Client: The target is desulfoferrodoxin from Lachnospiraceae, possibly a single domain of it: MVKFFKCNTCGNFVETIYKTPVPMMCCGQKMEEIVANTVDAAFEKHIPDVKIDGDTIHVQVGSVIHPMTEEHYIQWVLVETEKGIQRKDLKPNEEPVADFVIKDDKAIAVYAYCNLHGLWKFEIK
The starting design is a 63-residue minibinder: YTPEEVDEALAVLERFRREGREQALEQHAEVMFEQMTRAFRRRGDSAALADFLRRLRRIVLGQ

Structure prediction before any mutation:
């Protein structure tokens, strides 16, 4: 399971490959775990809209399209699978969409990160 | 959320139900429930909370 952490002092943002119970420290304090779907913002524009077609995963952020301005945009989309992850970075003035190809694997969850409104997740059950 | 924003968000959930998207409906409804209950309780607006919960239940359970 992927986990994300941020330093509230300097803004370092990390995704763990393996996480132990030992706290990660940055700027003299514990890095804060960033938990998906906890920010009070428009959920319909942030929770990834996921459609699977064979080996292809189509992601739009969200079911109502999110803004992609320089000041307010989706910075990246990440697919977690049983065997790994894929992340695609997005830039302002692009559409908030990404396609992923997985083979001999199974998608578990899709994440999106908004520069203003944090981390959002859709679980594939 | 304004009343208009609540209406628009609930319409998204109604669309998921119409389209048979059960996982999308369930996960979006859970997030909306948490957000809206926090917002209405912070305001002390029990009438708005009761109305919202009634409308949400109808969508999740089907009209």
């Amino acid at each position: 399971m992927v986990k994300f952490f941020k330093c509230n002092t300097c803004g370092n943002f990390v995704e763990t490959i393996y996480k132990t119970p030992v706290p990660m420290m940055c700027c003299g304090q514990k890095m804060e775990e960033i938990v998906a779907n906890t920010v009070d913002a428009a959920f319909e524009k942030h929770i990834p809209d996921v459609k699977i077609d064979g080996d292809t995963i189509h992601v739009q952020v969200g079911s109502v399209i999110h803004p992609m301005t320089e000041e307010h945009y989706i910075q990246w989309v990440l697919v977690e699978t049983e065997k790994g992850i894929q992340r695609k970075d997005l830039k302002p003035n692009e559409e908030p969409v990404a396609d992923f190809v997985i083979k001999d694997d199974k998608a578990i969850a899709v994440y999106a990160y908004c520069n203003l409104h944090g981390l959002w997740k859709f679980e594939i059950k | 959320y304004t009343p208009e924003e609540v209406d628009e968000a609930l319409a998204v959930l109604e669309r998921f139900r119409r389209e048979g998207r059960e996982q999308a409906l369930e996960q979006h409804a859970e997030v909306m429930f948490e957000q809206m209950t926090r917002a209405f309780r912070r305001r002390g607006d029990s009438a708005a909370l009761a109305d919202f919960l009634r409308r949400l239940r109808r969508i999740v359970l089907g009209q």
Where do they meet?

Consultant: The binder's first two helices and their connecting loop cover the target's helical Phe43 and Glu44, strand residues including Asp49 and Phe122, and loop residues including Asp40 and Ile47. All structures and effects on binding here are computed, not measured, and reflect how a structure prediction model judges the interface.

Client: In the binder's second helix, Met32 rests against target Phe43. What about alanine in place of Met32?

Consultant: That is predicted to be tolerated. Alanine still touches Phe43, so the long side chain seems dispensable. The starting design remains the baseline.

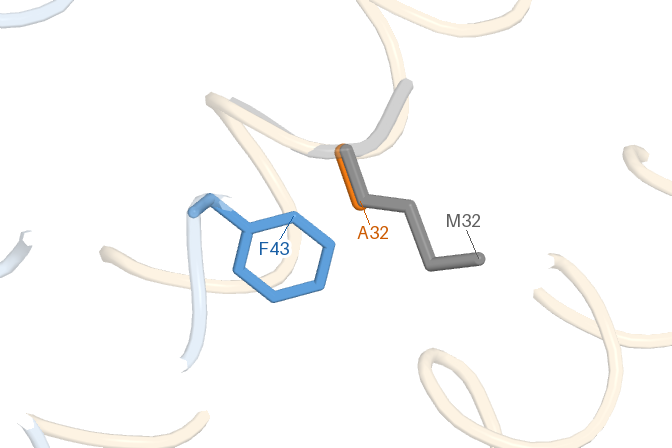
Alanine in place of Met32 beside target Phe43, with the old side chain gray, the new one orange and target residues blue. Here and below, any dashes link polar atoms that lie close in one sampled model; the text goes by what most predictions agree on, which may be fewer bonds.

Client: Binder Leu25, in the same helix, has no consistent target contact. What about phenylalanine in place of Leu25?

Consultant: Predicted affinity is lower, so leucine stays. The ring makes no lasting contact either, leaving the drop unexplained by the interface.

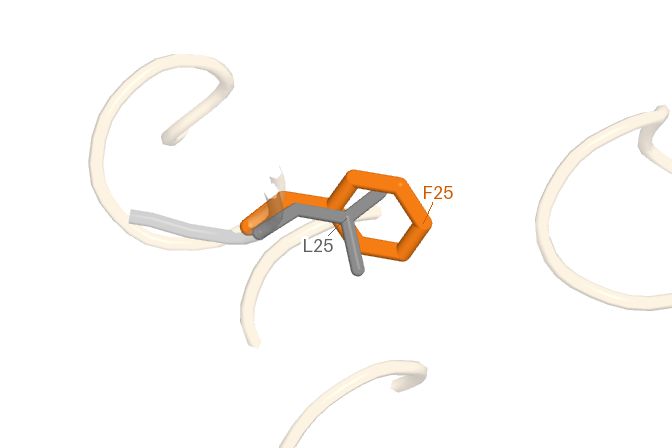
Phenylalanine in place of Leu25, with no target residue near enough to draw.

Client: Further along, binder Arg38 forms a salt bridge with target Asp40. How does methionine in place of Arg38 fare?

Consultant: It is predicted to be very damaging and is dropped. Methionine finds no regular partner, probably because an uncharged chain has little to offer a carboxylate.

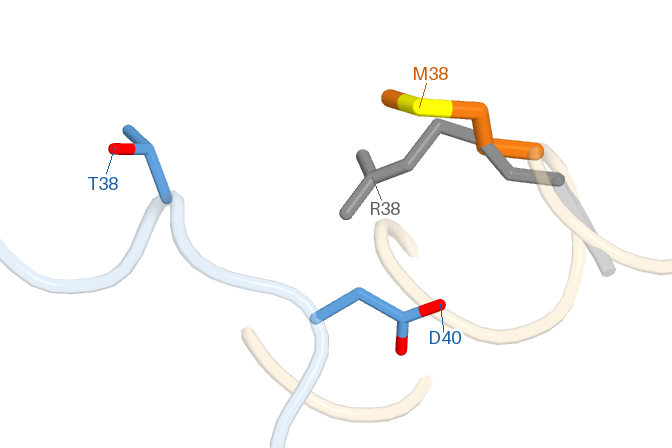
Methionine in place of Arg38, near target Thr38 and Asp40.

Client: Binder His28 lies against target Phe43 and Ile47. And isoleucine in place of His28?

Consultant: Predicted affinity is far lower, so histidine stays. No reliable binding arrangement emerges, so there are no contacts to interpret. Isoleucine branches close to the backbone and might fit poorly, but that is conjecture.

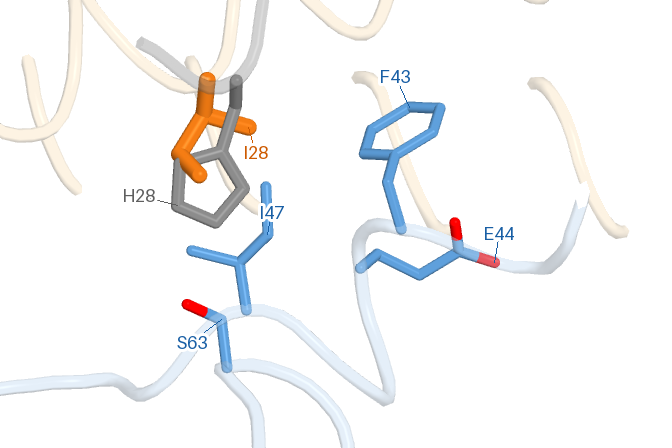
Isoleucine in place of His28, with target Phe43, Glu44, Ile47 and Ser63.

Client: In the first helix, binder Phe16 touches target Ser63. What does lysine in place of Phe16 do?

Consultant: It is predicted to destabilize the complex, and the baseline holds. Yet lysine forms a salt bridge with target Asp49 and a hydrogen bond to Ser63, while binder Arg21 and Ala24 gain contacts. Perhaps these polar bonds, which compete with water, cannot repay the loss of the ring's packing.

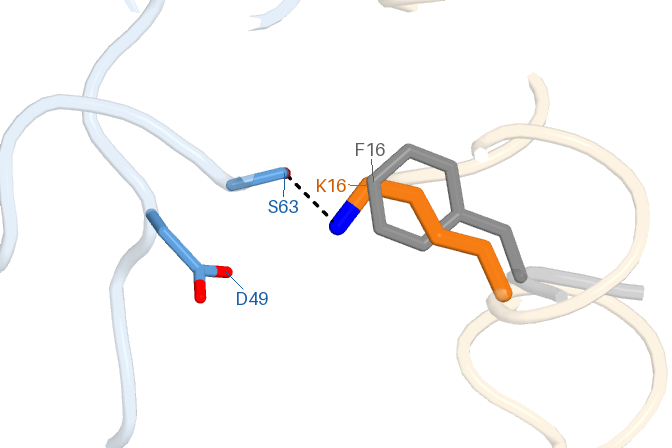
Lysine in place of Phe16, near target Asp49 and Ser63.

Client: Binder Ala24, early in the second helix, only grazes target Phe122. What about histidine in place of Ala24?

Consultant: Predicted affinity is higher, and this design becomes the baseline. Histidine packs against target Val50 and Phe122 and hydrogen bonds to the Val50 backbone. Binder Arg21 also gains contacts with Val50 and Lys51, and Gln23 with Phe122. The ring likely fills spare room while satisfying a polar backbone group.

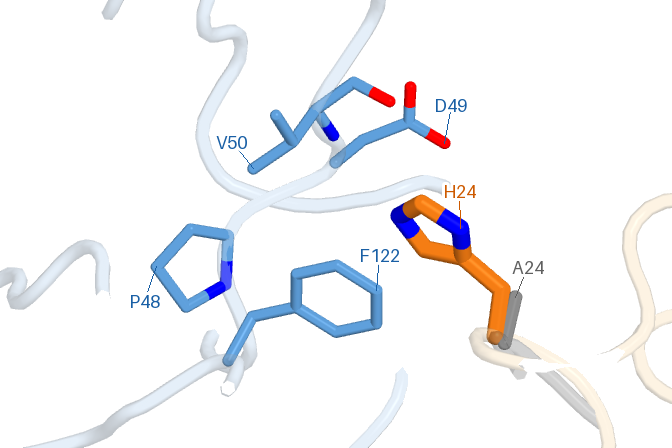
Histidine in place of Ala24, with target Pro48, Asp49, Val50 and Phe122.

Client: Given those contacts with Val50 and Phe122, how does phenylalanine in place of His24 compare?

Consultant: The mutation is predicted to be damaging, so His24 stays. Phenylalanine packs against target Asp49, Val50 and Phe122 but cannot make the backbone hydrogen bond, and binder Arg21 leaves Lys51. An aromatic ring alone appears insufficient.

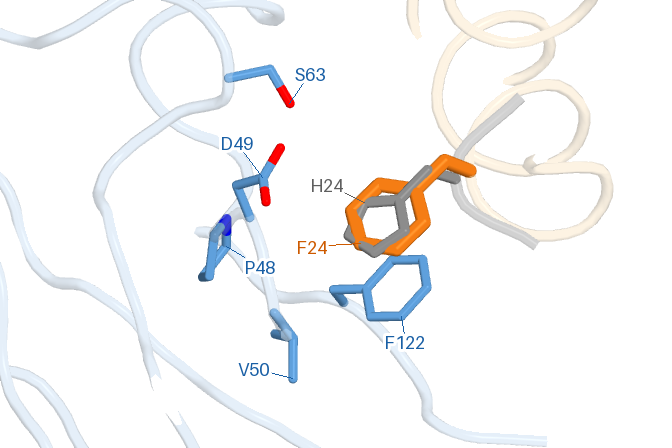
Phenylalanine in place of His24, with target Asp49, Val50 and Phe122.

Client: Binder Gln35, in the second helix, hydrogen bonds to the backbone of target Val39 and Ala41. What about arginine in place of Gln35?

Consultant: It is predicted to destabilize the complex severely and is set aside. Arginine keeps both bonds, adds one to the target's Asn37 backbone and touches Trp120. However, binder Arg38 loses its salt bridge with Asp40. A second bulky positive group may displace its neighbor.

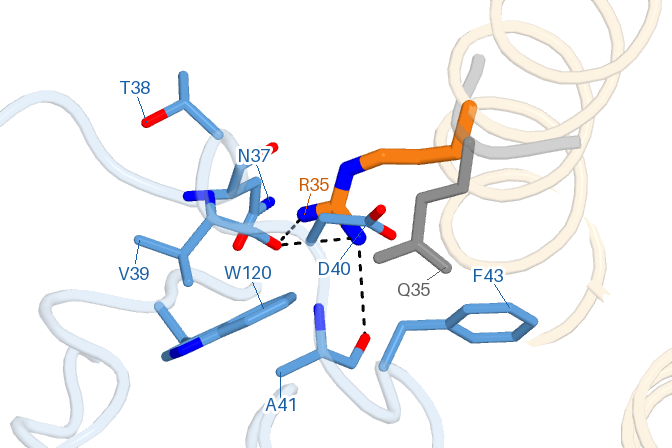
Arginine in place of Gln35, with target Asn37, Val39, Asp40, Ala41 and Trp120.

Client: Binder His24 still engages Val50 and Phe122. What happens with valine in place of His24?

Consultant: Predicted affinity is lower, and histidine is retained. Valine touches only Phe122, and binder Arg21 and Gln23 lose the contacts that arrived with histidine. Binder Tyr1 and Leu13 gain contacts around target Phe43, apparently without compensating. Valine is probably too short and nonpolar to engage the backbone.

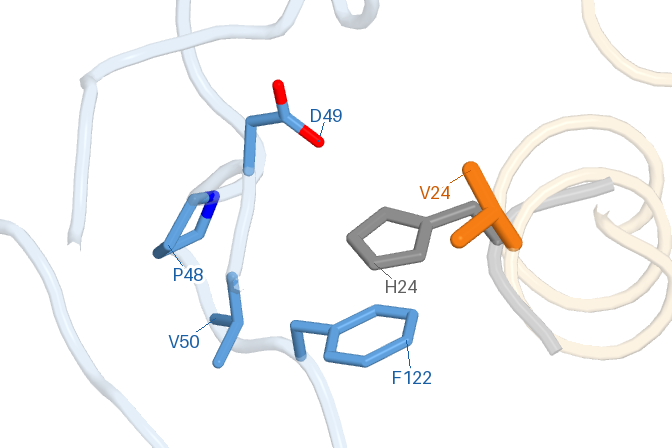
Valine in place of His24, with target Pro48, Asp49, Val50 and Phe122.

Client: Next door, binder Gln23 touches target Phe122 and Lys125 and hydrogen bonds to the latter's backbone. And alanine in place of Gln23?

Consultant: Predicted affinity is about level, so the baseline stands. Alanine keeps only Phe122, suggesting that contacts with the target's terminal Lys125 contribute little.

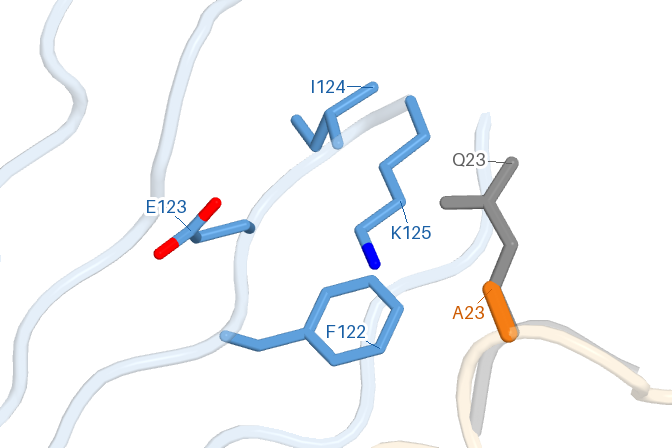
Alanine in place of Gln23, beside target Phe122 through Lys125.

Client: In the binder's loop, Arg21 forms a salt bridge with target Asp49, hydrogen bonds to the Val50 backbone and lies against Lys51 despite their like charges. What about glutamate in place of Arg21?

Consultant: Predicted affinity is much lower, so arginine stays. Glutamate holds no persistent contact, and binder His24 trades its Val50 packing for a hydrogen bond to Asp49. Losing arginine's bonds and bringing a negative charge near Asp49 probably outweigh any attraction to Lys51.

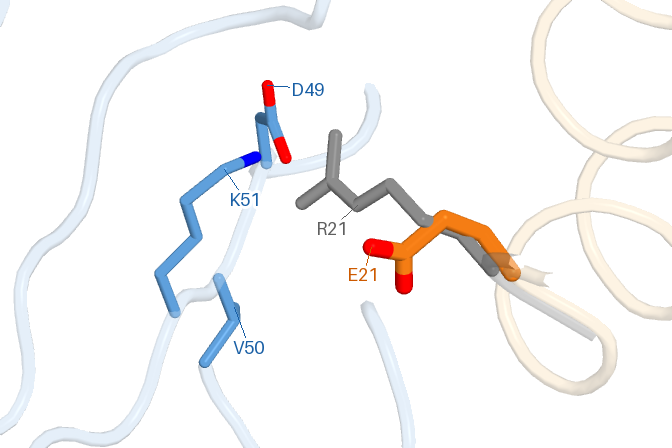
Glutamate in place of Arg21, near target Asp49, Val50 and Lys51.

Client: Back at binder His28, against target Phe43 and Ile47, what does asparagine in place of His28 do?

Consultant: It is predicted to stabilize the complex and joins His24 in the baseline. Asparagine keeps both contacts, and binder Leu13 now packs against Phe43. A compact polar group may fit more easily than histidine or branched isoleucine, though the contacts alone do not establish that.

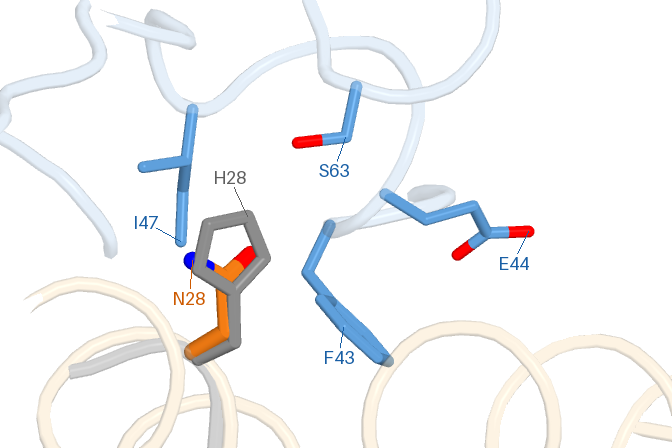
Asparagine in place of His28, with target Phe43, Glu44, Ile47 and Ser63.

Client: Binder Gln35 has its hydrogen bonds to the Val39 and Ala41 backbone. How about methionine in place of Gln35?

Consultant: That is predicted to be tolerated, without displacing the baseline. Methionine packs against target Asp40 and Ala41, while binder Val31 loses touch with Phe43. Packing can apparently replace the hydrogen bonds, so arginine's problem was plausibly its charge or size.

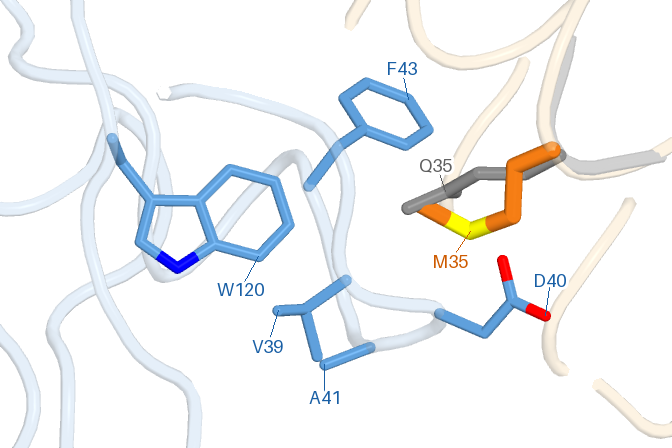
Methionine in place of Gln35, with target Val39, Asp40, Ala41 and Phe43.

Client: In the first helix, binder Ala9 touches target Phe43. What about leucine in place of Ala9?

Consultant: The mutation is predicted to be advantageous and is carried forward with His24 and Asn28. Leucine reaches both Phe43 and Glu44, although binder Leu13 loses its Phe43 packing and Arg15 a hydrogen bond to the target's Ser63 backbone. The larger nonpolar chain likely covers this target helix better.

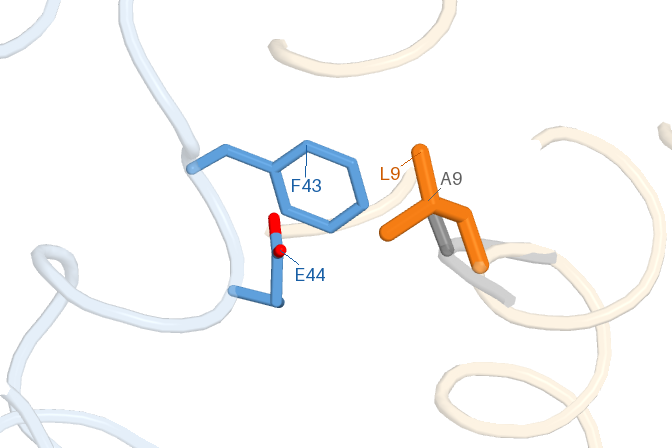
Leucine in place of Ala9, against target Phe43 and Glu44.

Client: Binder Arg21 still engages target Asp49, Val50 and Lys51. And histidine in place of Arg21?

Consultant: It is predicted to destabilize the complex, so arginine remains. Histidine, shorter and mostly neutral, sustains none of those contacts. Together with glutamate, this suggests the position needs reach and positive charge.

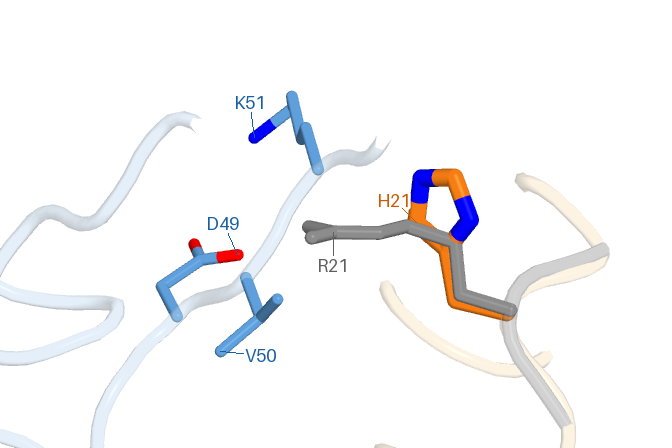
Histidine in place of Arg21, near target Asp49, Val50 and Lys51.

Client: Binder Leu13, in the first helix, now just brushes target Phe43. What about isoleucine in place of Leu13?

Consultant: Predicted affinity is essentially unchanged, as is the baseline. Isoleucine does pack against Phe43, but with binder Leu9 already there, extra coverage may add little.

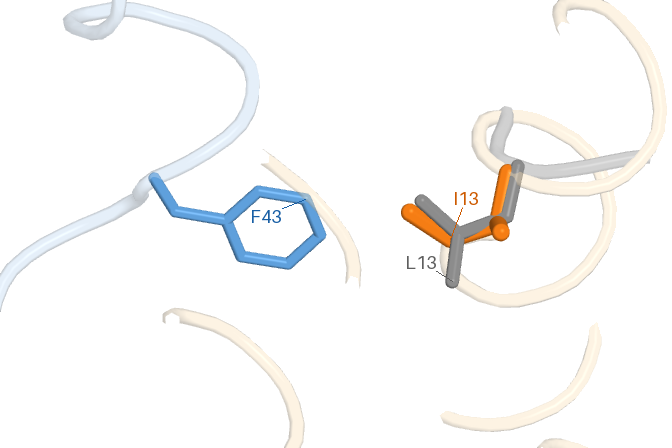
Isoleucine in place of Leu13, beside target Phe43.

Client: Binder His24 packs against Val50 and Phe122 and bonds to the Val50 backbone. How does glutamine in place of His24 fare?

Consultant: It is predicted to be tolerated, and the baseline keeps histidine. Glutamine touches Phe122 and hydrogen bonds to the backbone of target Pro48 instead, while binder Val12 loses contact with Glu44. Since phenylalanine and valine fell short, reaching this stretch of backbone with a polar group seems to be what counts.

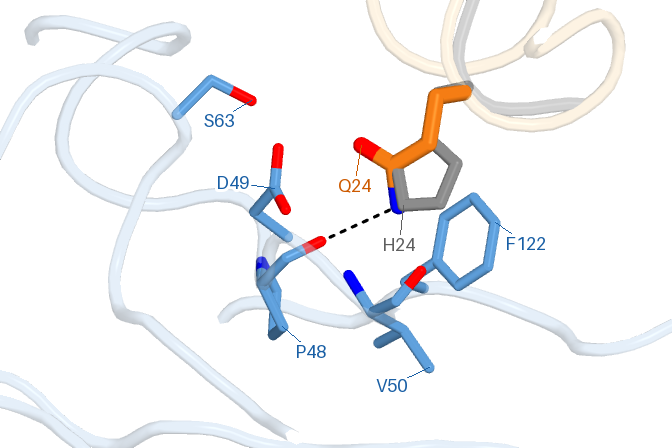
Glutamine in place of His24, with target Pro48, Asp49, Val50 and Phe122.

Client: Which design is best overall?

Consultant: The one with leucine in place of Ala9, histidine in place of Ala24 and asparagine in place of His28. Its predicted affinity is far higher than the starting design's, and its interface is modelled with confidence. Its sequence is: YTPEEVDELLAVLERFRREGREQHLEQNAEVMFEQMTRAFRRRGDSAALADFLRRLRRIVLGQ

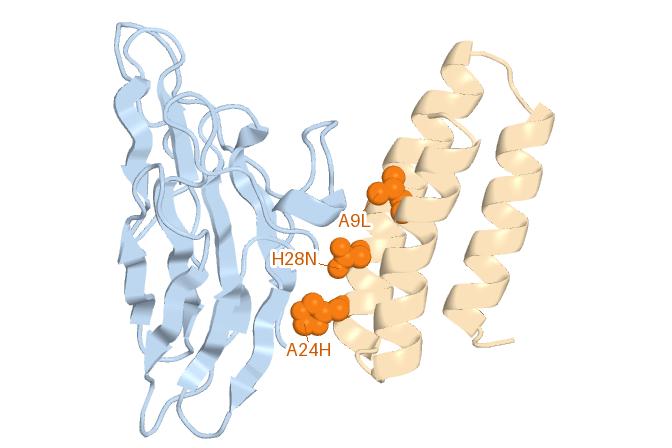
The whole final complex, with the target pale blue, the binder pale orange and the side chains that differ from the start as orange spheres.

Client: So what does this target want from a binder?

Consultant: The predictions favor covering target Phe43, Glu44 and Ile47 with leucine at binder position 9 and compact, polar asparagine at 28. Binder Val12, Val31 and Gln27 also line the interface, but their importance is untested. Along the target's Pro48 to Lys51 stretch, the predictions favor arginine at 21 for Asp49, and histidine or glutamine at 24 to bond with the backbone while touching Phe122.

They also favor keeping binder Phe16, Leu25 and Arg38, although Arg38's salt bridge with Asp40 is not among the final model's contacts. Position 35 accepts glutamine or methionine, 13 accepts isoleucine, and 23 and 32 accept alanine. They disfavor shorter neutral or acidic residues at 21, purely nonpolar ones at 24, isoleucine at 28 and arginine at 35. As lysine at 16 and arginine at 35 show, more polar contacts need not mean higher predicted affinity.